User: The target is an HNH domain-containing protein.

Target sequence: MDQEGLLFPKSGTKKKRKKHMKSILSGDQPGICYLCGSRQRIEDHHIFFGTGSRTKSEEYGMKAHLCADCHREGPEAVHRYREADLYLKRTAQRQFEKNHTRQQFREIFGKSYLE

Starting minibinder: NLSPETRELIRRLRRIVRRLRRSLDLSESARNRLRYLADTVGDDAEGVRIRGRIQLAAILRRGRFRRTERLLRAAVAAESAEEFVDRLERIIRQ

Structure prediction before any mutation:
């Protein structure tokens, strides 16, 4: 069976070579699912989708570590359960707004999830 | 910036979770999930409900809970943080 992962990732991005960008979510830890605490099958979840916001999402750490069940596969996975998806978005926005304005958030991510 | 009401809900949830870990016949995995919930419940009522729901639903899918199954399902179905905590407390009082 072919591998689903990267074979020979090319280096060259400014910040990704040293370590993963820290998540904006307080308490997010590598290897532990942010939502449920599972240590199995941990994946990177990008909180905001959209080609126009990807670079800024990476710059601001708009990601979380989620197990496969919470990310994609379970009935409460963020891809299937709108309330979990919105919870992550609102939580990330609250952290962003500690140092930025809501208007800045709208400009970067397209809308406000807090009004 | 937590309201007094939200702080009280979080405190109640932590107390309930500690008691559930001791009083239910739980797998090691389920005990660890409940400890994680108590340690990381978040800074607002939304986190209490959403994270709590996700963890309880996972515990329900993996275990058998004859006497408490109905109460666990009711807590998972809660529509507010207060309702979630209230329903979870009923499990301890059984």
């Amino acid at each position: 069976m072919d591998q689903e992962g990267l074979l020979f990732p090319k280096s060259g991005t400014k910040k990704k070579r040293k370590k993963h960008m820290k998540s904006i979510l307080s308490g997010d830890q590598p290897g532990i699912c942010y939502l449920c605490g599972s240590r199995q099958r941990i994946e990177d979840h990008h909180i905001f989708f959209g080609t126009g916001s990807r670079t800024k999402s990476e710059e601001y750490g708009m990601k979380a570590h989620l197990c496969a069940d919470c990310h994609r596969e379970g009935p409460e996975a963020v891809h299937r359960y709108r309330e979990a998806d919105l919870y992550l978005k609102r939580t990330a926005q609250r952290q962003f707004e500690k140092n930025h304005t809501r208007q800045q958030f709208r400009e970067i991510f397209g809308k406000s999830y807090l009004e | 910036n937590l309201s007094p009401e939200t702080r009280e809900l979080i405190r109640r949830l932590r107390r309930i979770v500690r008691r559930l870990r001791r009083s239910l016949d739980l797998s090691e995995s389920a005990r660890n999930r409940l400890r994680y919930l108590a340690d990381t419940v978040g800074d607002d009522a939304e986190g209490v409900r959403i994270r709590g729901r996700i963890q309880l639903a996972a515990i329900l899918r993996r275990g058998r809970f004859r006497r408490t199954e109905r109460l666990l399902r009711a807590a998972v179905a809660a529509e507010s943080a207060e309702e979630f905590v209230d329903r979870l407390e009923r499990i301890i009082r059984q």

All structures and binding effects here are predictions, not measurements, and may be mistaken.

Should I worry that R51→L in the binder hurts binding?

Reply: No, it is predicted to improve binding. On helix 3, arginine hydrogen-bonds to target Y34 and rests against Y34 and Y87. Leucine instead touches target L35 and Y87, which may suit its nonpolar side chain, and binder R61 gains a salt bridge to target D69. This variant becomes the reference, the design to build on and beat.

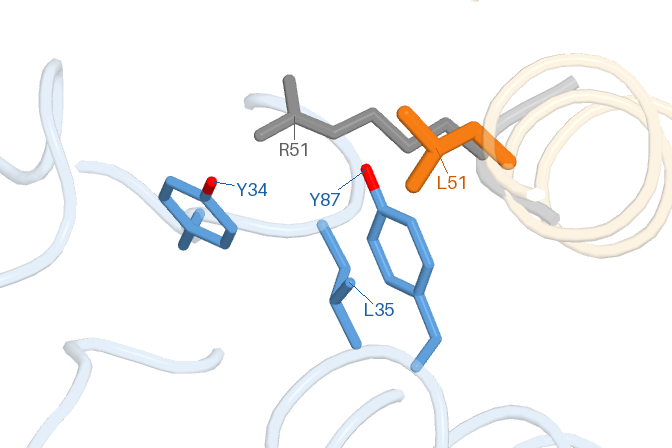
R51→L, with the old side chain gray, the new one orange, and target Y34, L35 and Y87 blue. Only one of the repeated predictions is pictured each time, with dashes for its possible hydrogen bonds; the text follows the consensus of the predictions, so the two can differ.

User: How does R53→V alter the interaction?

Reply: The predicted interaction is greatly diminished. Valine on helix 3 still touches target Y81, but loses arginine's hydrogen bond to it and the salt bridge to target E76. The site probably needs a long, charged side chain.

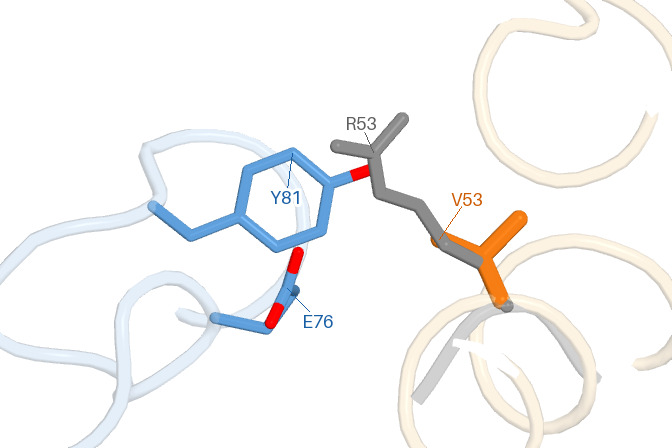
R53→V beside target E76 and Y81.

User: Evaluate L24→A, L51→R and R93→A together: better, worse or equivalent?

Reply: A worse binder, as modelled. R51 trades contact with target L35 for hydrogen bonds to Y34 and Y87. Binder positions 24, in a loop, and 93, on helix 5, have no lasting target contact either way, but the blame cannot be assigned to one swap.

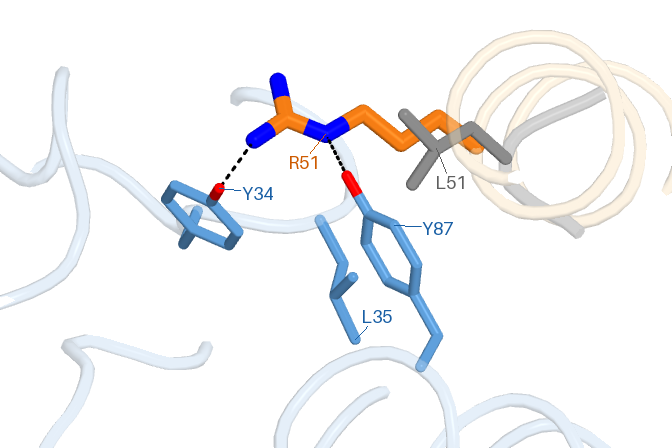
L51→R among target Y34, L35 and Y87.

User: True or false: with R33→L, E46→Y and R62→V, binding falls short of the reference.

Reply: True, it is predicted to bind far less well. On helix 3, Y46 replaces salt bridges to target R90 and R94 with hydrogen bonds to E83, and V62 loses a bridge to target D69. On helix 2, position 33 shifts from target C36 to G37. Lost charge pairing is a plausible shared cause.

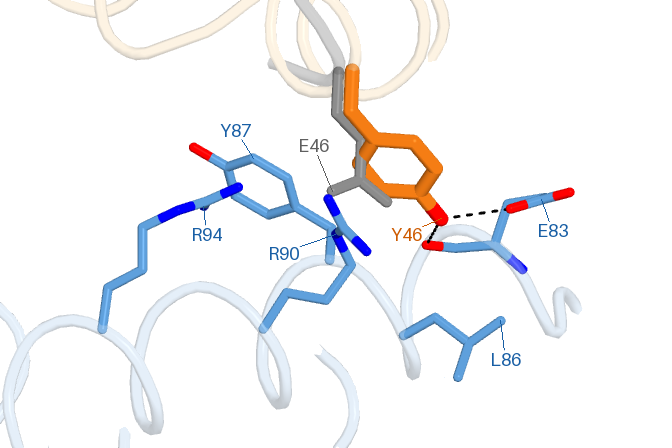
E46→Y with target E83, Y87, R90 and R94.

User: Is there reason to fear Y36→R, R49→K and R53→H together?

Reply: Yes, predicted binding worsens sharply. In the reference, Y36 on helix 2 lies along target residues 34 to 37 and hydrogen-bonds to the backbone of C33 and Y34. Binder R49 and R53 pair with target E83 and E76. The variant cannot be placed reliably, so its contacts and each swap's share are unknown.

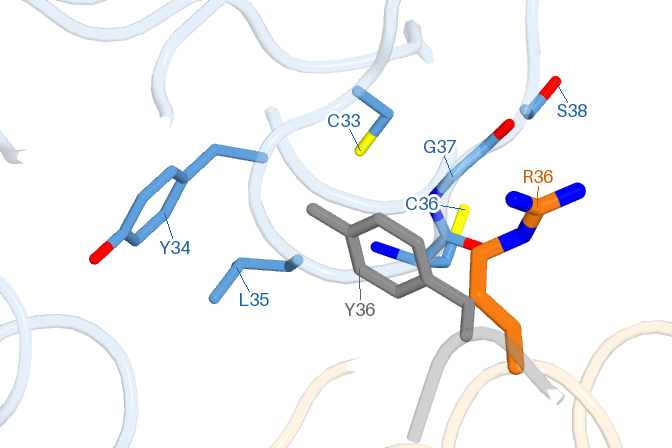
Y36→R by target residues C33 through S38.

User: What does I50→R do to the interaction?

Reply: It is predicted to weaken severely. Isoleucine on helix 3 sits against target E83 and Y87, and a longer, charged residue may fit poorly there. No dependable binding arrangement emerges to confirm that.

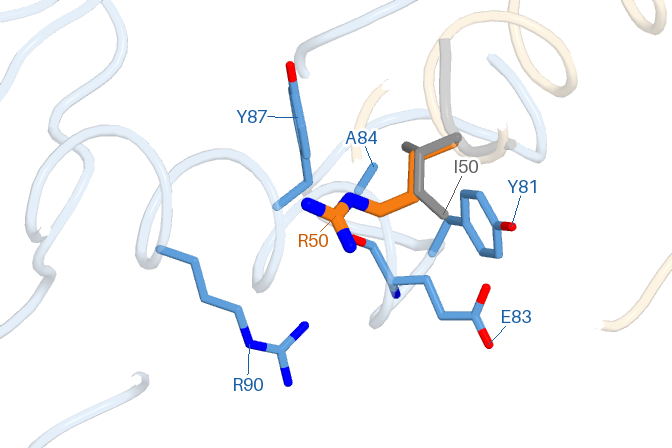
I50→R overlaid on the reference pose, near target E83, A84 and Y87.

User: Is R33→K better, worse or equivalent?

Reply: Worse, by prediction. Arginine leans on target C36, while lysine only grazes C36 and S38, and binder R61 loses its bridge to target D69. Since the charge is unchanged, arginine's broad, flat tip may matter.

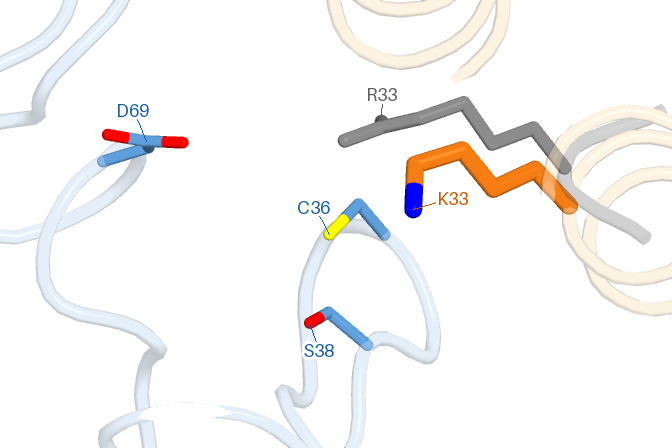
R33→K near target C36, S38 and D69.

User: True or false: L34→I binds less well than the reference.

Reply: True, and the computed drop is large. Neither residue at this helix 2 position steadily touches the target. Binder R61 again loses target D69, but the contacts hardly explain so big an effect. Isoleucine branches close to the backbone and might disturb the binder's own fold.

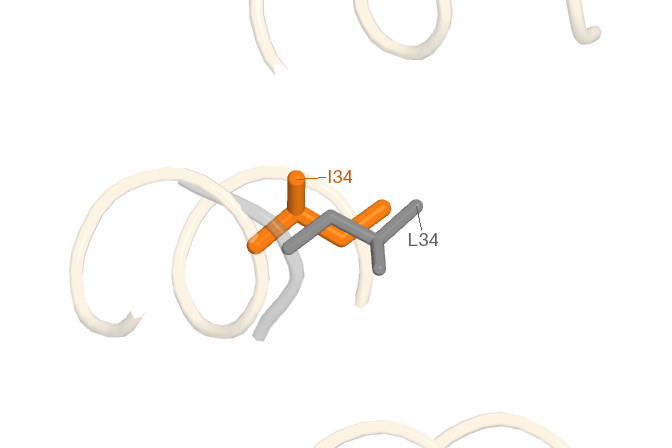
L34→I, with no target residue close enough to draw.

User: Should I be concerned about Q55→T?

Reply: No, binding is expected to improve. Glutamine on helix 3 touches target C36 and hydrogen-bonds to its backbone, whereas the smaller threonine only brushes target L35. These contacts don't explain the gain. The reference now carries L51 and T55.

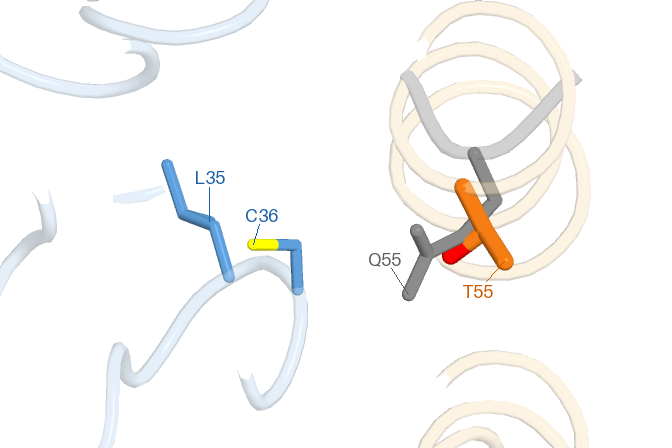
Q55→T beside target L35 and C36.

User: State how R49→Q changes the interaction.

Reply: The modelled interaction is diminished. Neutral glutamine on helix 3 loses the salt bridge to target E83, a likely cause. Binder Y36 also loses its hydrogen bonds to the target backbone, although binder R33 gains one.

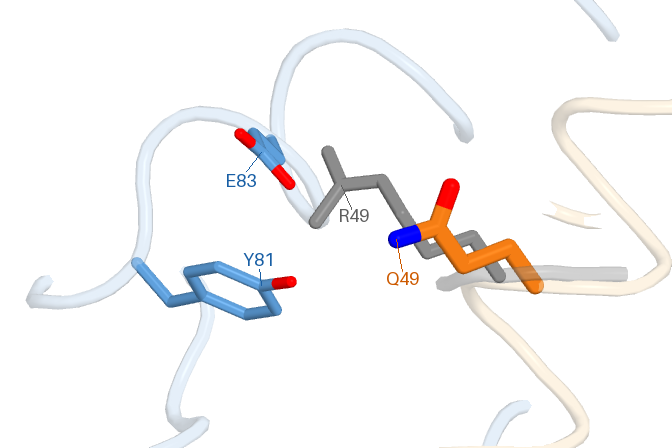
R49→Q near target Y81 and E83.

User: Rate D44→W: better, worse or equivalent?

Reply: Much worse in the prediction. This loop aspartate forms a salt bridge with target R94, which bulky, uncharged tryptophan cannot replace. That may be the reason, though the variant's placement is too uncertain to show new contacts.

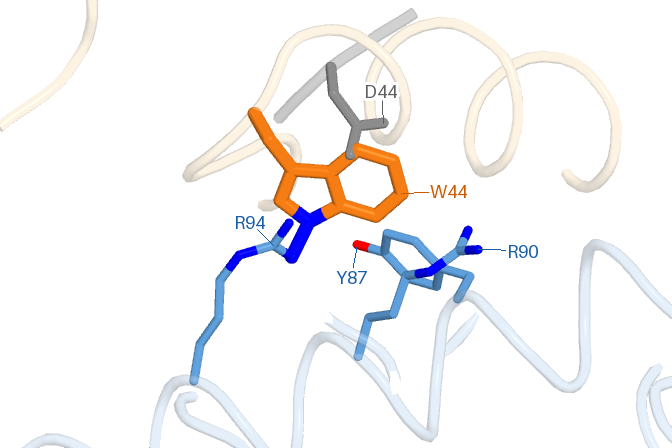
D44→W with target Y87, R90 and R94.

User: True or false: combining D43→P, G47→S and L51→R weakens binding.

Reply: False, it is predicted to bind better. On helix 3, G47 scarcely reaches target Y87, while serine presses against it and adds a hydrogen bond. R51 leaves target L35, touches Y34 and Y87, and hydrogen-bonds to Y34's backbone. Position 43 stays off the target, though proline could stiffen its loop. No single swap can be credited, and all three join T55 in the reference.

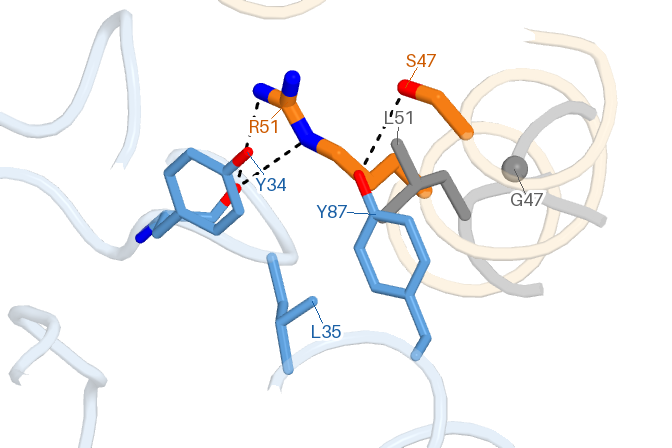
L51→R and G47→S among target Y34, L35 and Y87.

User: Need I worry about A77→E?

Reply: No, predicted binding stays about the same. Neither residue engages the target from this spot on helix 4, which probably explains the tolerance. The reference keeps A77.

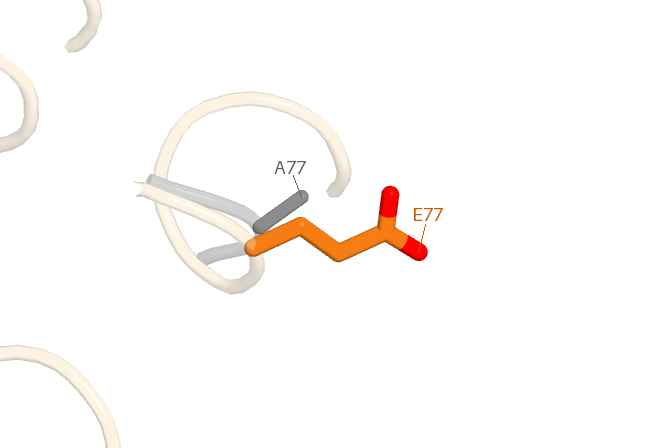
A77→E, with no target residue near enough to show.

User: How does reverting S47→G affect the interaction?

Reply: It is essentially unaltered in the prediction. Glycine gives up the hydrogen bond and most contact with target Y87, while binder I54 picks up target Y81. Serine therefore seems unnecessary for the earlier gain, though it stays in the reference.

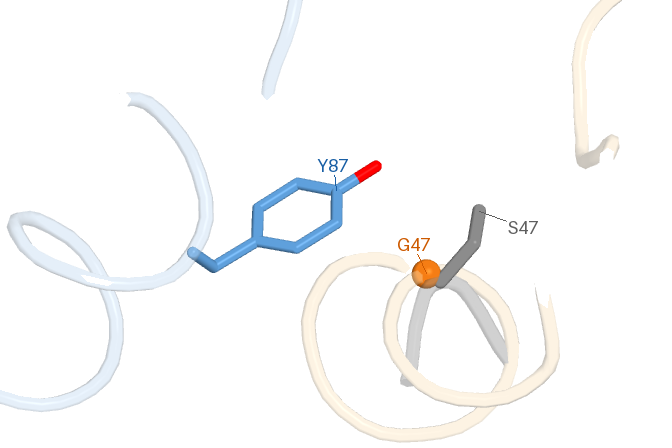
S47→G next to target Y87.

User: Evaluate E46→Y alone: better, worse or equivalent?

Reply: A far worse binder, as computed. Tyrosine keeps contact with target Y87 and hydrogen-bonds to E83's backbone, but forfeits the salt bridges to target R90 and R94. With the swap now isolated, glutamate's negative charge looks important.

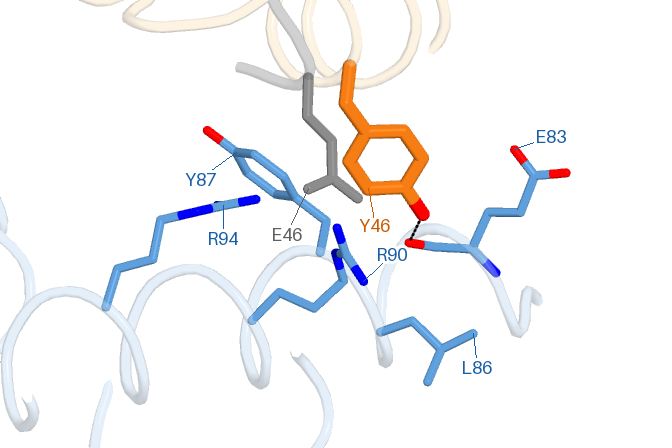
E46→Y facing target E83, Y87, R90 and R94.

User: True or false: A58→K no longer binds as well as the reference.

Reply: False, it is expected to bind about as well. Alanine on helix 3 just skims target C36, while lysine lies against C36 and forms a salt bridge with target D69. Meanwhile binder Y36 changes partners and R51 loses its hydrogen bond, possibly offsetting the new bridge. The reference keeps A58.

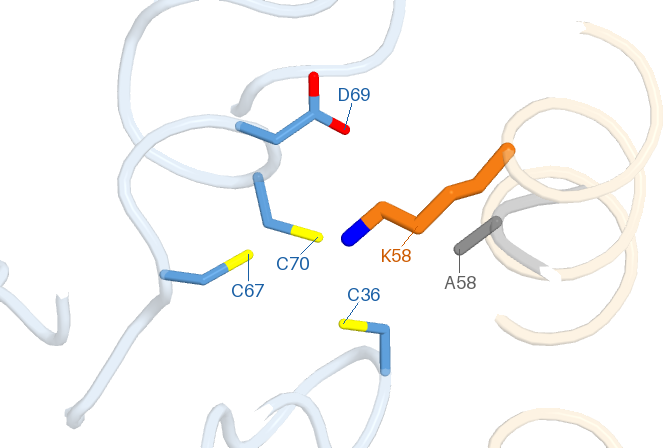
A58→K near target C36, C67, D69 and C70.

User: Should I worry about reverting T55→Q?

Reply: No, modelled binding hardly changes. In this reference threonine hydrogen-bonds to the backbone of target L35, and glutamine bonds to that of C36 instead. Binder Y36 gains hydrogen bonds to the same loop as binder R33 loses one. Threonine's earlier advantage may depend on the surrounding sequence. T55 stays.

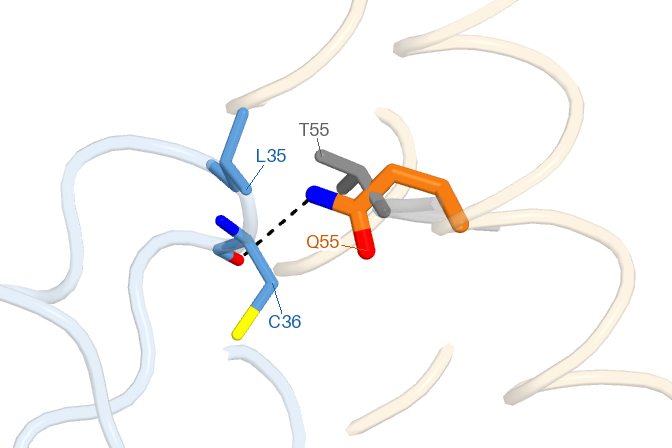
T55→Q beside target L35 and C36.

User: Which design comes out best overall?

Reply: The variant that adds D43→P, G47→S and L51→R, which is predicted to bind far better than the start. Because position 51 returns to arginine, its net swaps are D43→P, G47→S and Q55→T.

Final sequence: NLSPETRELIRRLRRIVRRLRRSLDLSESARNRLRYLADTVGPDAESVRIRGRITLAAILRRGRFRRTERLLRAAVAAESAEEFVDRLERIIRQ

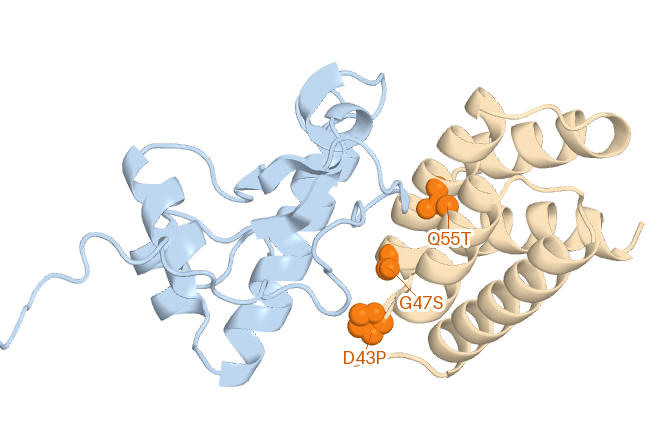
The final complex, with the target pale blue, the binder pale orange, and side chains that differ from the start as orange spheres.

User: What does this target want from a binder?

Reply: The predictions favor matched charges along helix 3 and the loop before it. Acidic binder D44 and E46 meet the target's basic R90 and R94 patch, while binder R49 and R53 reach target E83 and E76. Among these charges sit nonpolar side chains, with binder I50 against target Y87 and binder I54 against target L35 and C36, though position 54 is untested. From helix 2, R33 and aromatic Y36 cover the target loop spanning I32 to S38.

Other binder positions appear more accommodating. Serine or glycine serves at 47, and alanine or lysine at 58. Leucine or arginine can work at 51, and threonine or glutamine at 55, apparently depending on the other residues.

The predictions argue against removing the charges at 44, 46, 49 or 53, or putting arginine at 50. Even the mild-looking R33→K and L34→I are disfavored, and an extra hydrogen bond or salt bridge does not by itself ensure better predicted binding.